A tryptophan on one of its helices is the most distinctive residue of this site on the target, a bacterial DUF2267 domain-containing protein. The surrounding surface is mostly helical, mixing hydrophobic side chains with polar and charged ones. The binder was a nanobody, taken through a ranked series of mutants. Every structure and outcome here was computed, and none has been tested at the bench.

Target sequence: MSTNGLEVFDKTLQTTHIWLNEITAEIGPDRQVAWKVLSTVLHKLRDRLPVEVCAHLSAELPLLIRGVFYDQYQPARQPSDCRDFDEFTAEVSEWLTDTRPVDPKDAILSVFRALSRHLPEGQVRKVQEALPGDIREAWRNAALDVHPPPVQGERGRYGETGEPARA

Starting nanobody: QVQLVESGGGLVQAGGSLRLSCAASGFTFSIYLMAWYRQAPGKQRELVAAIIPPGLTAYADFVKGRFTISRGNAKNTVYLQMNSLSVEDTAVYYCATQWVGEETFVPDYWGQGTQVTVSS

This is the structural model for those sequences.
Amino acid sequence: MSTNGLEVFDKTLQTTHIWLNEITAEIGPDRQVAWKVLSTVLHKLRDRLPVEVCAHLSAELPLLIRGVFYDQYQPARQPSDCRDFDEFTAEVSEWLTDTRPVDPKDAILSVFRALSRHLPEGQVRKVQEALPGDIREAWRNAALDVHPPPVQGERGRYGETGEPARA
Amino acid sequence: QVQLVESGGGLVQAGGSLRLSCAASGFTFSIYLMAWYRQAPGKQRELVAAIIPPGLTAYADFVKGRFTISRGNAKNTVYLQMNSLSVEDTAVYYCATQWVGEETFVPDYWGQGTQVTVSS
Repeated sequence: MSTNGLEVFDKTLQTTHIWLNEITAEIGPDRQVAWKVLSTVLHKLRDRLPVEVCAHLSAELPLLIRGVFYDQYQPARQPSDCRDFDEFTAEVSEWLTDTRPVDPKDAILSVFRALSRHLPEGQVRKVQEALPGDIREAWRNAALDVHPPPVQGERGRYGETGEPARA
Repeated sequence: QVQLVESGGGLVQAGGSLRLSCAASGFTFSIYLMAWYRQAPGKQRELVAAIIPPGLTAYADFVKGRFTISRGNAKNTVYLQMNSLSVEDTAVYYCATQWVGEETFVPDYWGQGTQVTVSS
């Protein structure tokens, strides 16, 4: 399966799968629901970040997830206003109504944890600092037990394509 | 239901060019990997090119810069521009797709194929 000659595609599919597994562990086993959750939360997060912050954040995303991040992006409308976590949650909830029921706060926090786990700590802090304090604190509290990659720019996490938990 | 329809194949002389098209329907085009494969008589089907959002492309080594994959999102269509064709490029060319959330690149859906024949 990974022998199709396009190693970069195999790696990004494997990385995306790791993110989806983490999300399904928190919100339920349906991978298509997890995909909808990931894309929705990333879009709502993106839409309230300044363009420069979006560019820096997206550079740290796995390739397929970066593509999701930019899908339907309209920077002329951005950043949208959002007062607090409840309003953010309501916006996410509107886009999840045609899936199996998922708690929109659990959905948001599952994606925030995935970001904290997989992205450099300094980049996560920069994104958090661009958010309203209520949302920033919700993210920080949800990610207290999550450790970011040990060295920024280090690529060794995915060097061997064995166990997905390390790769 | 997912449908992929290839077109643009035909007979061309060596050194010539063809542009293949694959019209896609029945899925959210922006969240699928699109690929071209080919199969020559007596050979296994092999990847030619693939494209994923946000437009990252990859090519098999034998392409050597001669082919370009692209996508027209407004028309739900993926293209393969093939230049500098040689007899070795003679094959049935297939459009294929896969939802981006799958663990490995093993396309779920295939078109019927379009024949490309390169004469010397």

Residues are numbered sequentially along each chain, without an antibody numbering scheme. Each mutant was made from, and compared with, the best design so far, which I call the reference. The first reference was the starting nanobody, which the model could not place on the target with confidence.

The swap P54F, in CDR2, gave a gain in predicted affinity. The nanobody now took up a definite position, with F54 lying against the target's L64, G67, V68 and D71. A glycine in a helix leaves a shallow hollow among its neighbours, and a phenyl ring probably covered this one better than a compact proline could. This mutant became the reference.

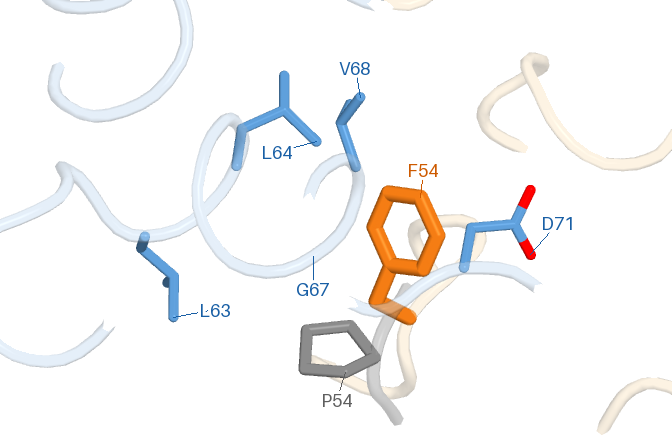
P54F beside target L64, G67, V68 and D71, with the old side chain in gray, the new one in orange and the target's residues in blue. Throughout, dashed lines are the polar contacts of just the one model drawn; the discussion ignores those that don't recur across predictions.

Per the model, binding after F54P and E102P moved sharply downward. No reliable complex remained, so the reference was kept. The swaps removed both the ring over target G67 and the CDR3 glutamate that had formed a salt bridge with target R31. Since the start had also been unplaced with proline at 54, that reversal may have been enough by itself.

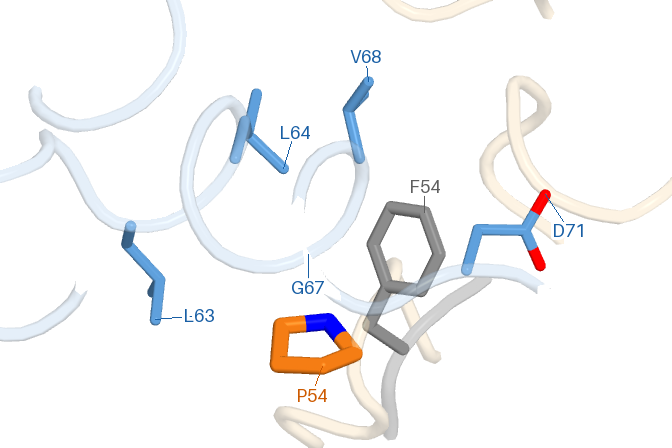
F54P, shown with target L63, L64, G67, V68 and D71.

When I31Y and Y59S were introduced, predicted binding improved. In CDR1, I31 had only grazed the site's tryptophan, target W35, whereas Y31 packed against it. In CDR2, Y59 had made no lasting contact and S59 just brushed target T3. Elsewhere, the salt bridge from E102 to target R31 was lost. The meeting of two aromatic rings is the more appealing explanation, but the swaps were not separated, and both were carried forward.

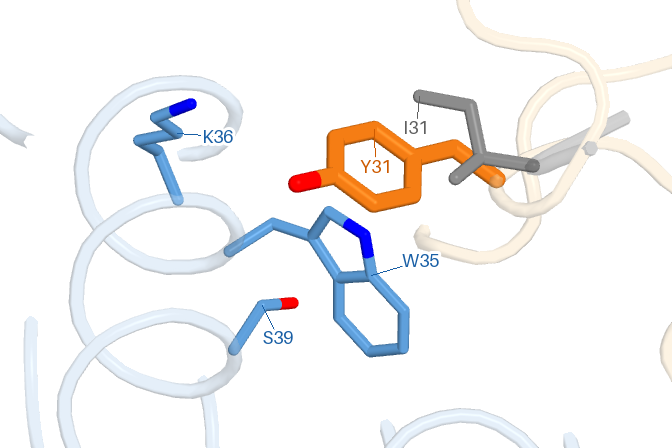
I31Y, shown with target W35, K36 and S39.

With L33W and W99T in the binder, predicted affinity fell steeply. L33 in CDR1 had rested on target F9 and L13, and W99 in CDR3 on target R31, Q32 and W35; the mutant could no longer be placed with any certainty. An indole may have crowded the first spot, or threonine may have left the second largely empty. Neither swap was kept.

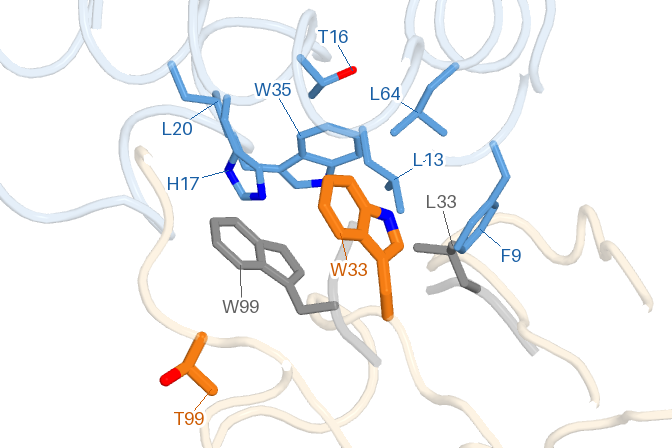
L33W and W99T among target F9, L13, H17, L20 and W35.

The pair Y31W and F54K brought a large loss of predicted affinity. Again the model found no convincing arrangement, and the reference stood. Y31 had been against target W35, and F54 against target G67, V68 and D71. One might expect a lysine to pair with that aspartate, but its charge would also lie over a mostly nonpolar patch. The bulkier ring at 31 could have contributed too.

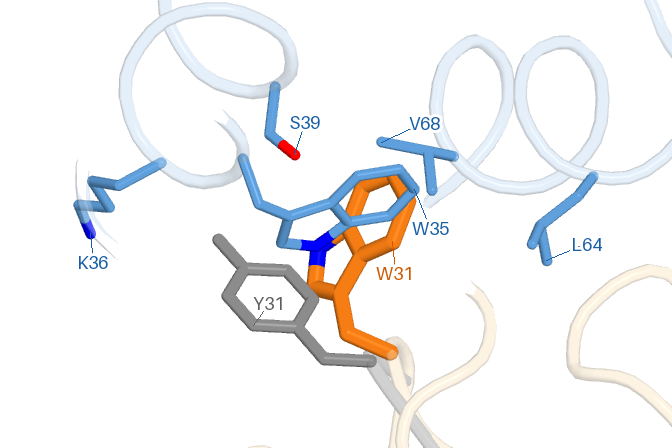
Y31W, with the mutant laid onto the earlier design's pose, near target W35, K36 and V68.

After F54P and E103D, modelled binding moved downward. This time the complex held together, but P54 reached only target G67, giving up V68 and D71. In CDR3, D103 lay against target H17 as the glutamate had. The smaller footprint at 54 was the visible cost, although shortening the side chain at 103 may have added to it. The reference was unchanged.

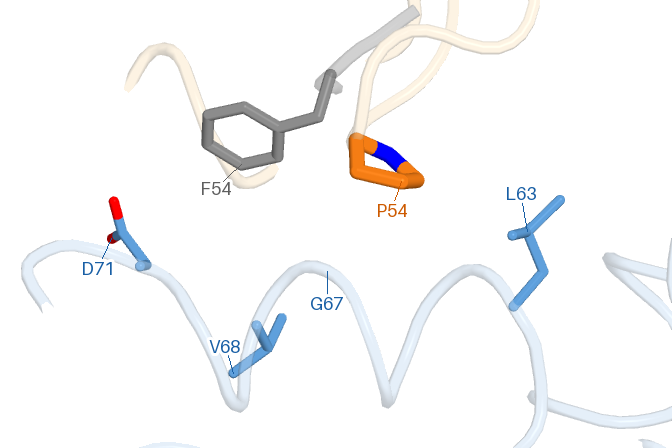
F54P next to target G67, V68 and D71.

Introducing T57D and E103L weakened predicted binding. Position 57 in CDR2 only skimmed target F9 with either side chain, and L103 still met target H17, but the binder's L33 lost its packing with target L13. A carboxylate near a phenyl ring could be unfavourable, and leucine cannot offer histidine the polar partnership that glutamate can. Both swaps were dropped.

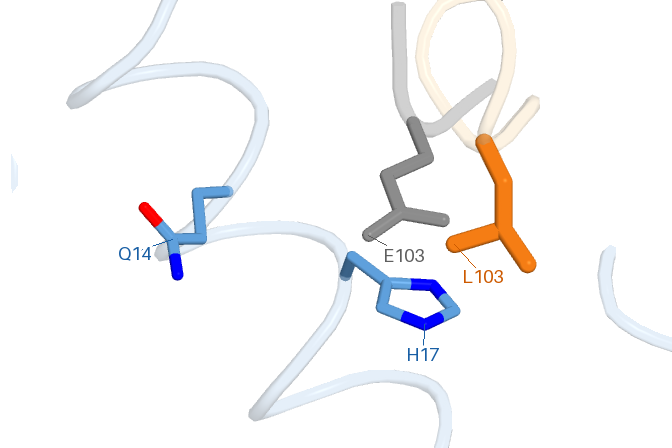
E103L, shown with target Q14 and H17.

When L33M and P53V went in, computed affinity fell. M33 kept the leucine's partners, target F9 and L13, and V53 in CDR2 kept the proline's, target L64, so the contacts do not explain the decline. Both new residues are more flexible than the old ones, which might make them costlier to hold in place. The reference stayed.

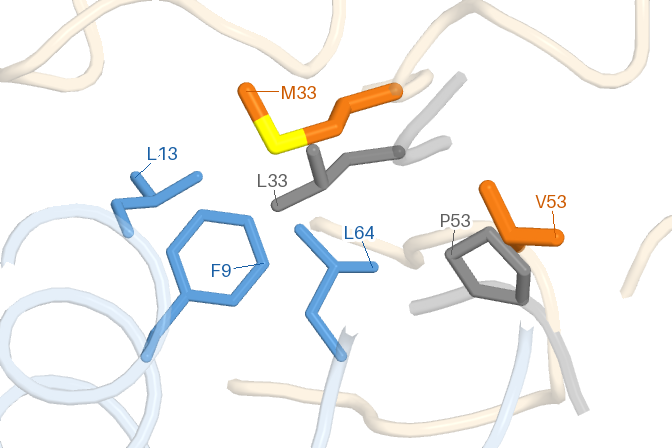
L33M and P53V beside target F9, L13 and L64.

S30K with P53L came out about level with the reference in predicted affinity. S30 in CDR1 had lacked a steady partner, whereas K30 formed a salt bridge with target D71. Position 53 shifted its packing from target L64 to V68. Meanwhile L33 came off target L13, and the backbone of G101 lost its hydrogen bond to target R31. Gains and losses may have cancelled, and the mutant was not taken forward.

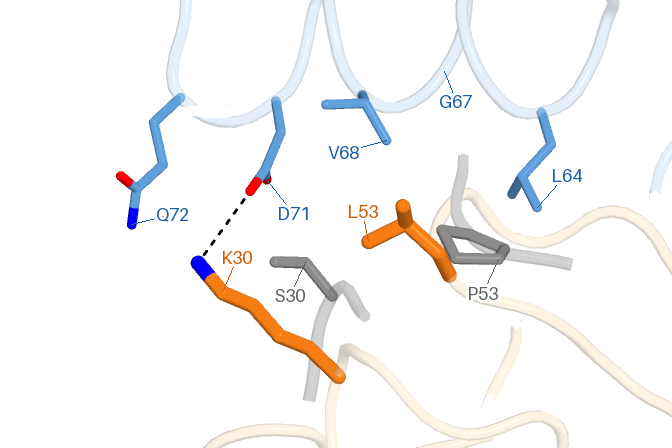
P53L and S30K, shown with target L64, V68 and D71.

Per the model, S30N alone moved binding neither up nor down to any real degree. The asparagine made only a glancing contact with target D71, where serine had made no consistent one. That suggests a position on the rim, where exchanging small polar side chains matters little. The reference kept its serine.

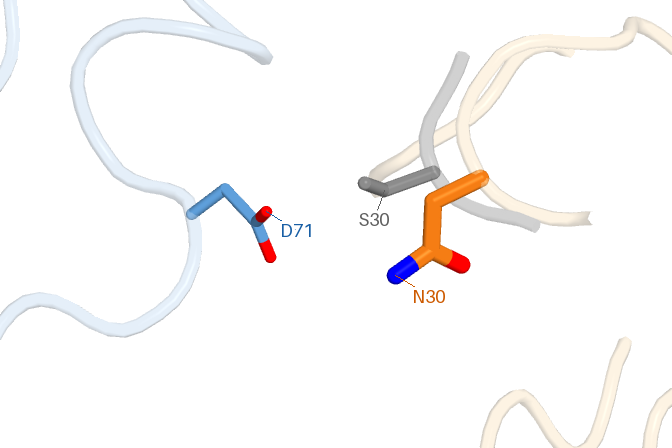
S30N near target D71.

When Y31W and W99Y were introduced, predicted binding was greatly weakened. W31 actually touched more of the target than tyrosine had, adding Q32 and K36 to W35. But Y99 held only target Q32, losing R31 and W35, and the backbone hydrogen bond from G101 to target R31 disappeared. Binder positions 31 and 99 both leaned on target W35, so a larger ring at one may have displaced the other; the hydroxyl of Y99 could also have fitted poorly. The mutant was set aside.

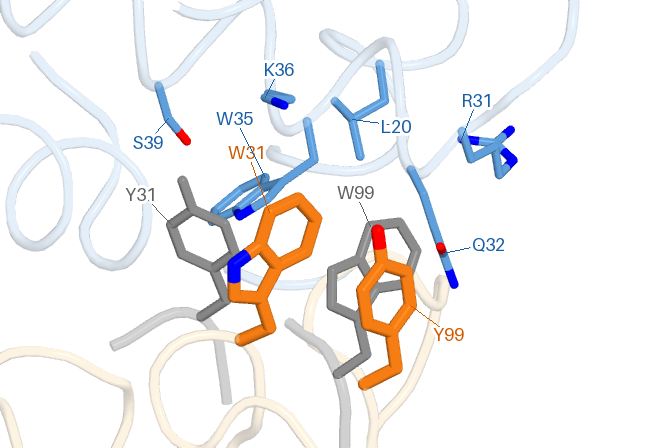
W99Y and Y31W around target R31, Q32, W35 and K36.

With S30R and E102W in place, expected affinity held about steady. R30 made a salt bridge to target D71 that serine had not, and Y31 gained a hydrogen bond to the same aspartate. W102 lay against target R31, whereas E102 had scarcely reached target L13. The extra contacts brought no clear benefit, perhaps because exposed polar interactions must compete with water. The reference was retained.

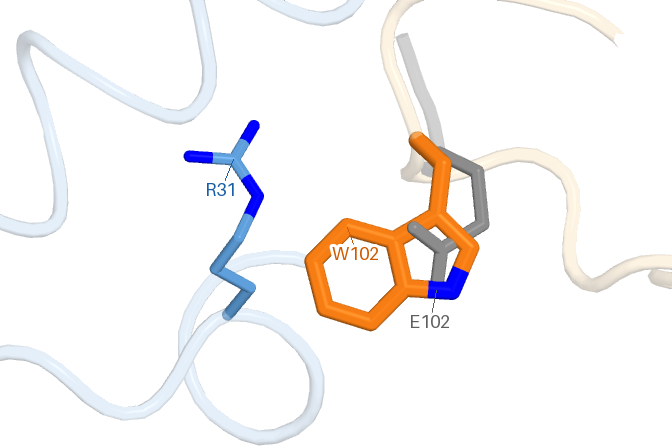
E102W, shown with target R31.

F54L together with W99F produced a gain in predicted affinity. L54 covered the same target residues as the phenylalanine, G67, V68 and D71. F99 kept target R31, Q32 and W35 and also reached L20. The binder's Y32 gained a hydrogen bond to target Q32, while L33 lost its packing with target F9. My reading is that the smaller, wholly nonpolar ring at 99 seated better, although neither swap was tried alone. This became the reference.

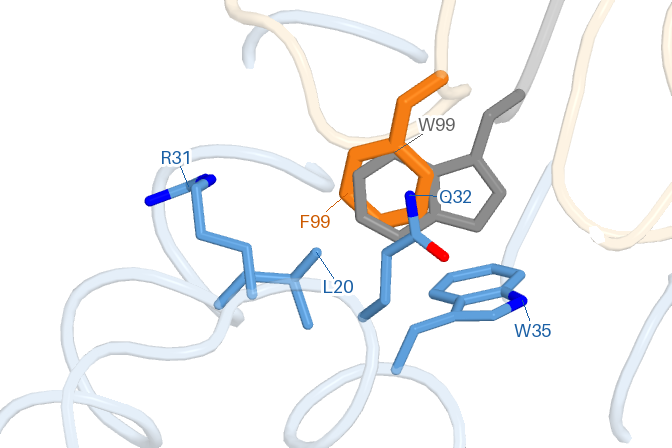
W99F among target L20, R31, Q32 and W35.

After Y32N and G101S, computed binding moved far downward. The model lost confidence in where the nanobody sat. Y32 had hydrogen bonded to target Q32, and the backbone of G101 to target H17 and R31. Asparagine may be too short to replace the tyrosine, and even a serine side chain could keep CDR3 from approaching as closely as glycine allowed. Either might account for the loss, and neither was kept.

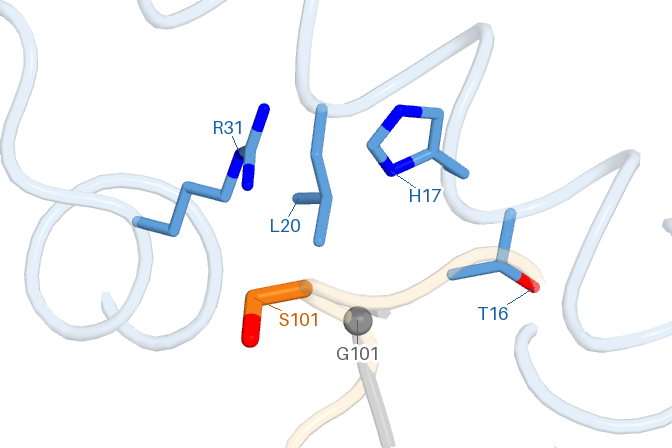
G101S, shown with target T16, H17, L20 and R31.

Introducing T57I and E102N left predicted binding essentially unchanged. Before and after, position 57 only brushed target F9, and position 102 only brushed target L13 and H17. Both seemed too peripheral for added hydrophobicity or a lost charge to register, and the reference stood.

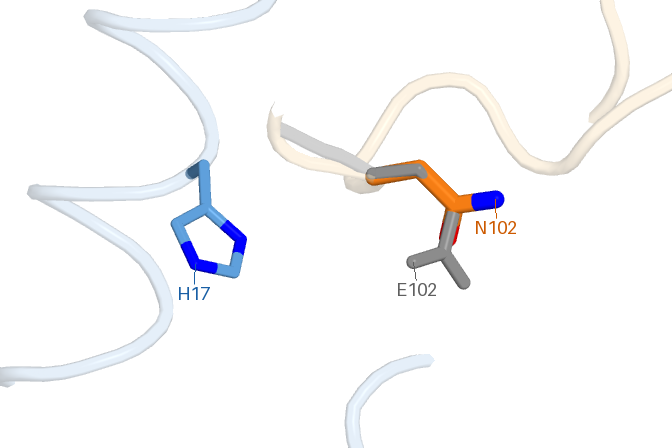
E102N beside target H17.

When A58F and E103D went into the binder, modelled affinity fell. A58 in CDR2 had sat against target G5 and F9, and F58 added L6, while D103 stayed on target H17. Nothing in those contacts accounts for the drop. The ring may have been too bulky for a spot that suited alanine, or the aspartate too short to engage the histidine well. Both swaps were discarded.

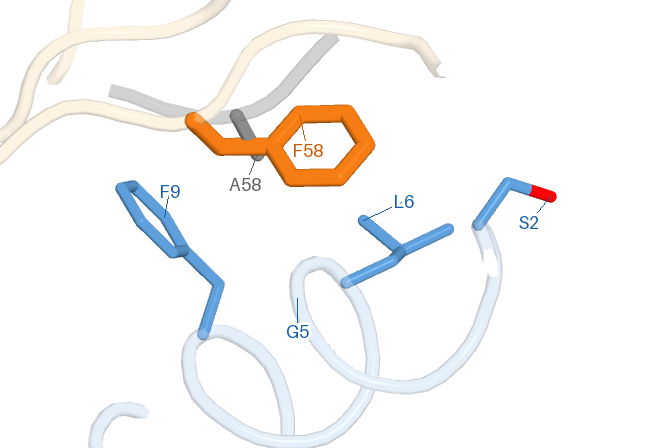
A58F, shown with target S2, G5, L6 and F9.

E103H by itself gave a loss in predicted affinity. H103 still packed with target H17, so the difference probably lay in the chemistry of that contact. A long acidic side chain may suit the histidine best, which would also fit the declines in the paired mutants carrying leucine or the shorter aspartate here. The reference kept E103.

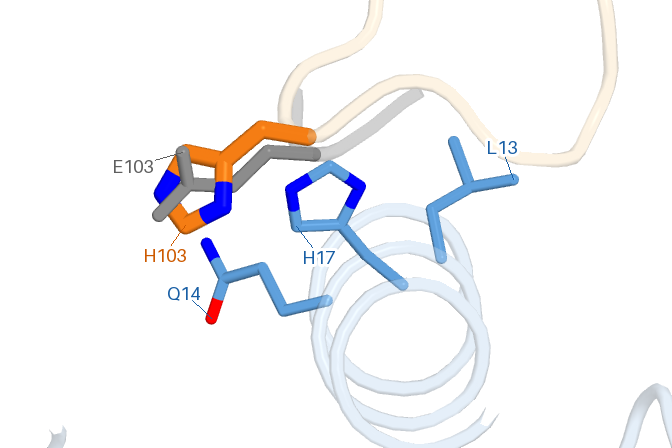
E103H near target L13, Q14 and H17.

Per the model, binding after L54F and T104W moved upward. F54 kept target G67, V68 and D71 and added L64. In CDR3, T104 had made only slight contact with target L13, whereas W104 lay against target Q14. Each larger side chain plausibly buried more surface, and their shares cannot be separated. Both were carried forward.

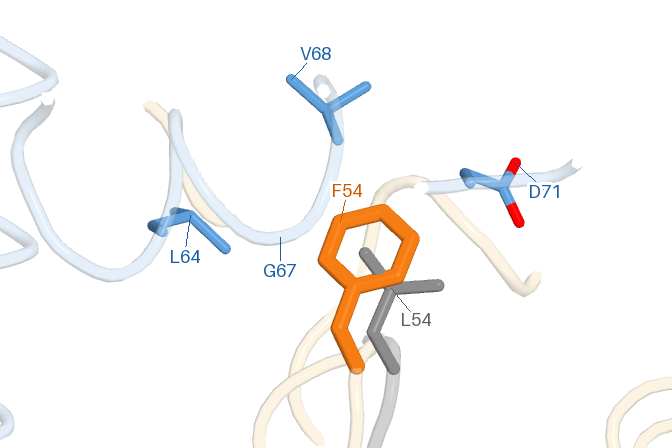
L54F beside target L64, G67, V68 and D71.

That mutant was the best of the series, with a confidently modelled interface and predicted binding far better than the start's. It differed from the start by I31Y, P54F, Y59S, W99F and T104W.

Final nanobody: QVQLVESGGGLVQAGGSLRLSCAASGFTFSYYLMAWYRQAPGKQRELVAAIIPFGLTASADFVKGRFTISRGNAKNTVYLQMNSLSVEDTAVYYCATQFVGEEWFVPDYWGQGTQVTVSS

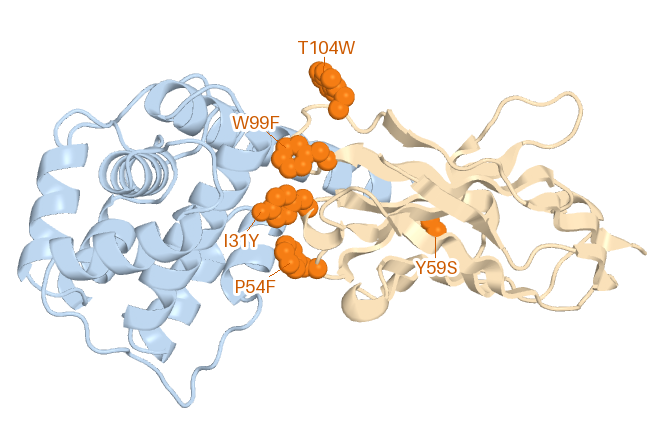
The whole final complex, with the target in pale blue, the binder in pale orange and the side chains that differ from the start as orange spheres.

Taken together, the predictions favored a binder that covers the target's hydrophobic patches with side chains of matching size. The patch at target L64, G67 and V68 called for a sizeable nonpolar residue at binder position 54: phenylalanine beat proline in a direct comparison, and leucine was also accommodated. Around target W35, the preferred combination was tyrosine at 31 and phenylalanine at 99, supported by V100, though each of those swaps arrived with another. Along the target's stretch from G5 to L13, the packing came from the binder's L33, A50, I52, L56, A58 and F105, and the large ring of W104 covered target Q14 next door.

On the polar side, the model favored glutamate at 103 against target H17, tyrosine at 32 for its hydrogen bond to target Q32, and glycine at 101 with its backbone bonded to target H17 and R31. Binder positions 30 and 102 tolerated several side chains, and mutants with a salt bridge to target D71 showed no net predicted gain.

The predictions argued most directly against proline at 54 and histidine at 103. With the caution that they were seen only in pairs, the other choices to avoid were lysine at 54, tryptophan at 31 or 33, threonine or tyrosine at 99, aspartate or leucine at 103, and replacing Y32 and G101. Extra bulk often added contacts without improving predicted binding, so a larger side chain is best judged by how well it fits alongside its neighbours.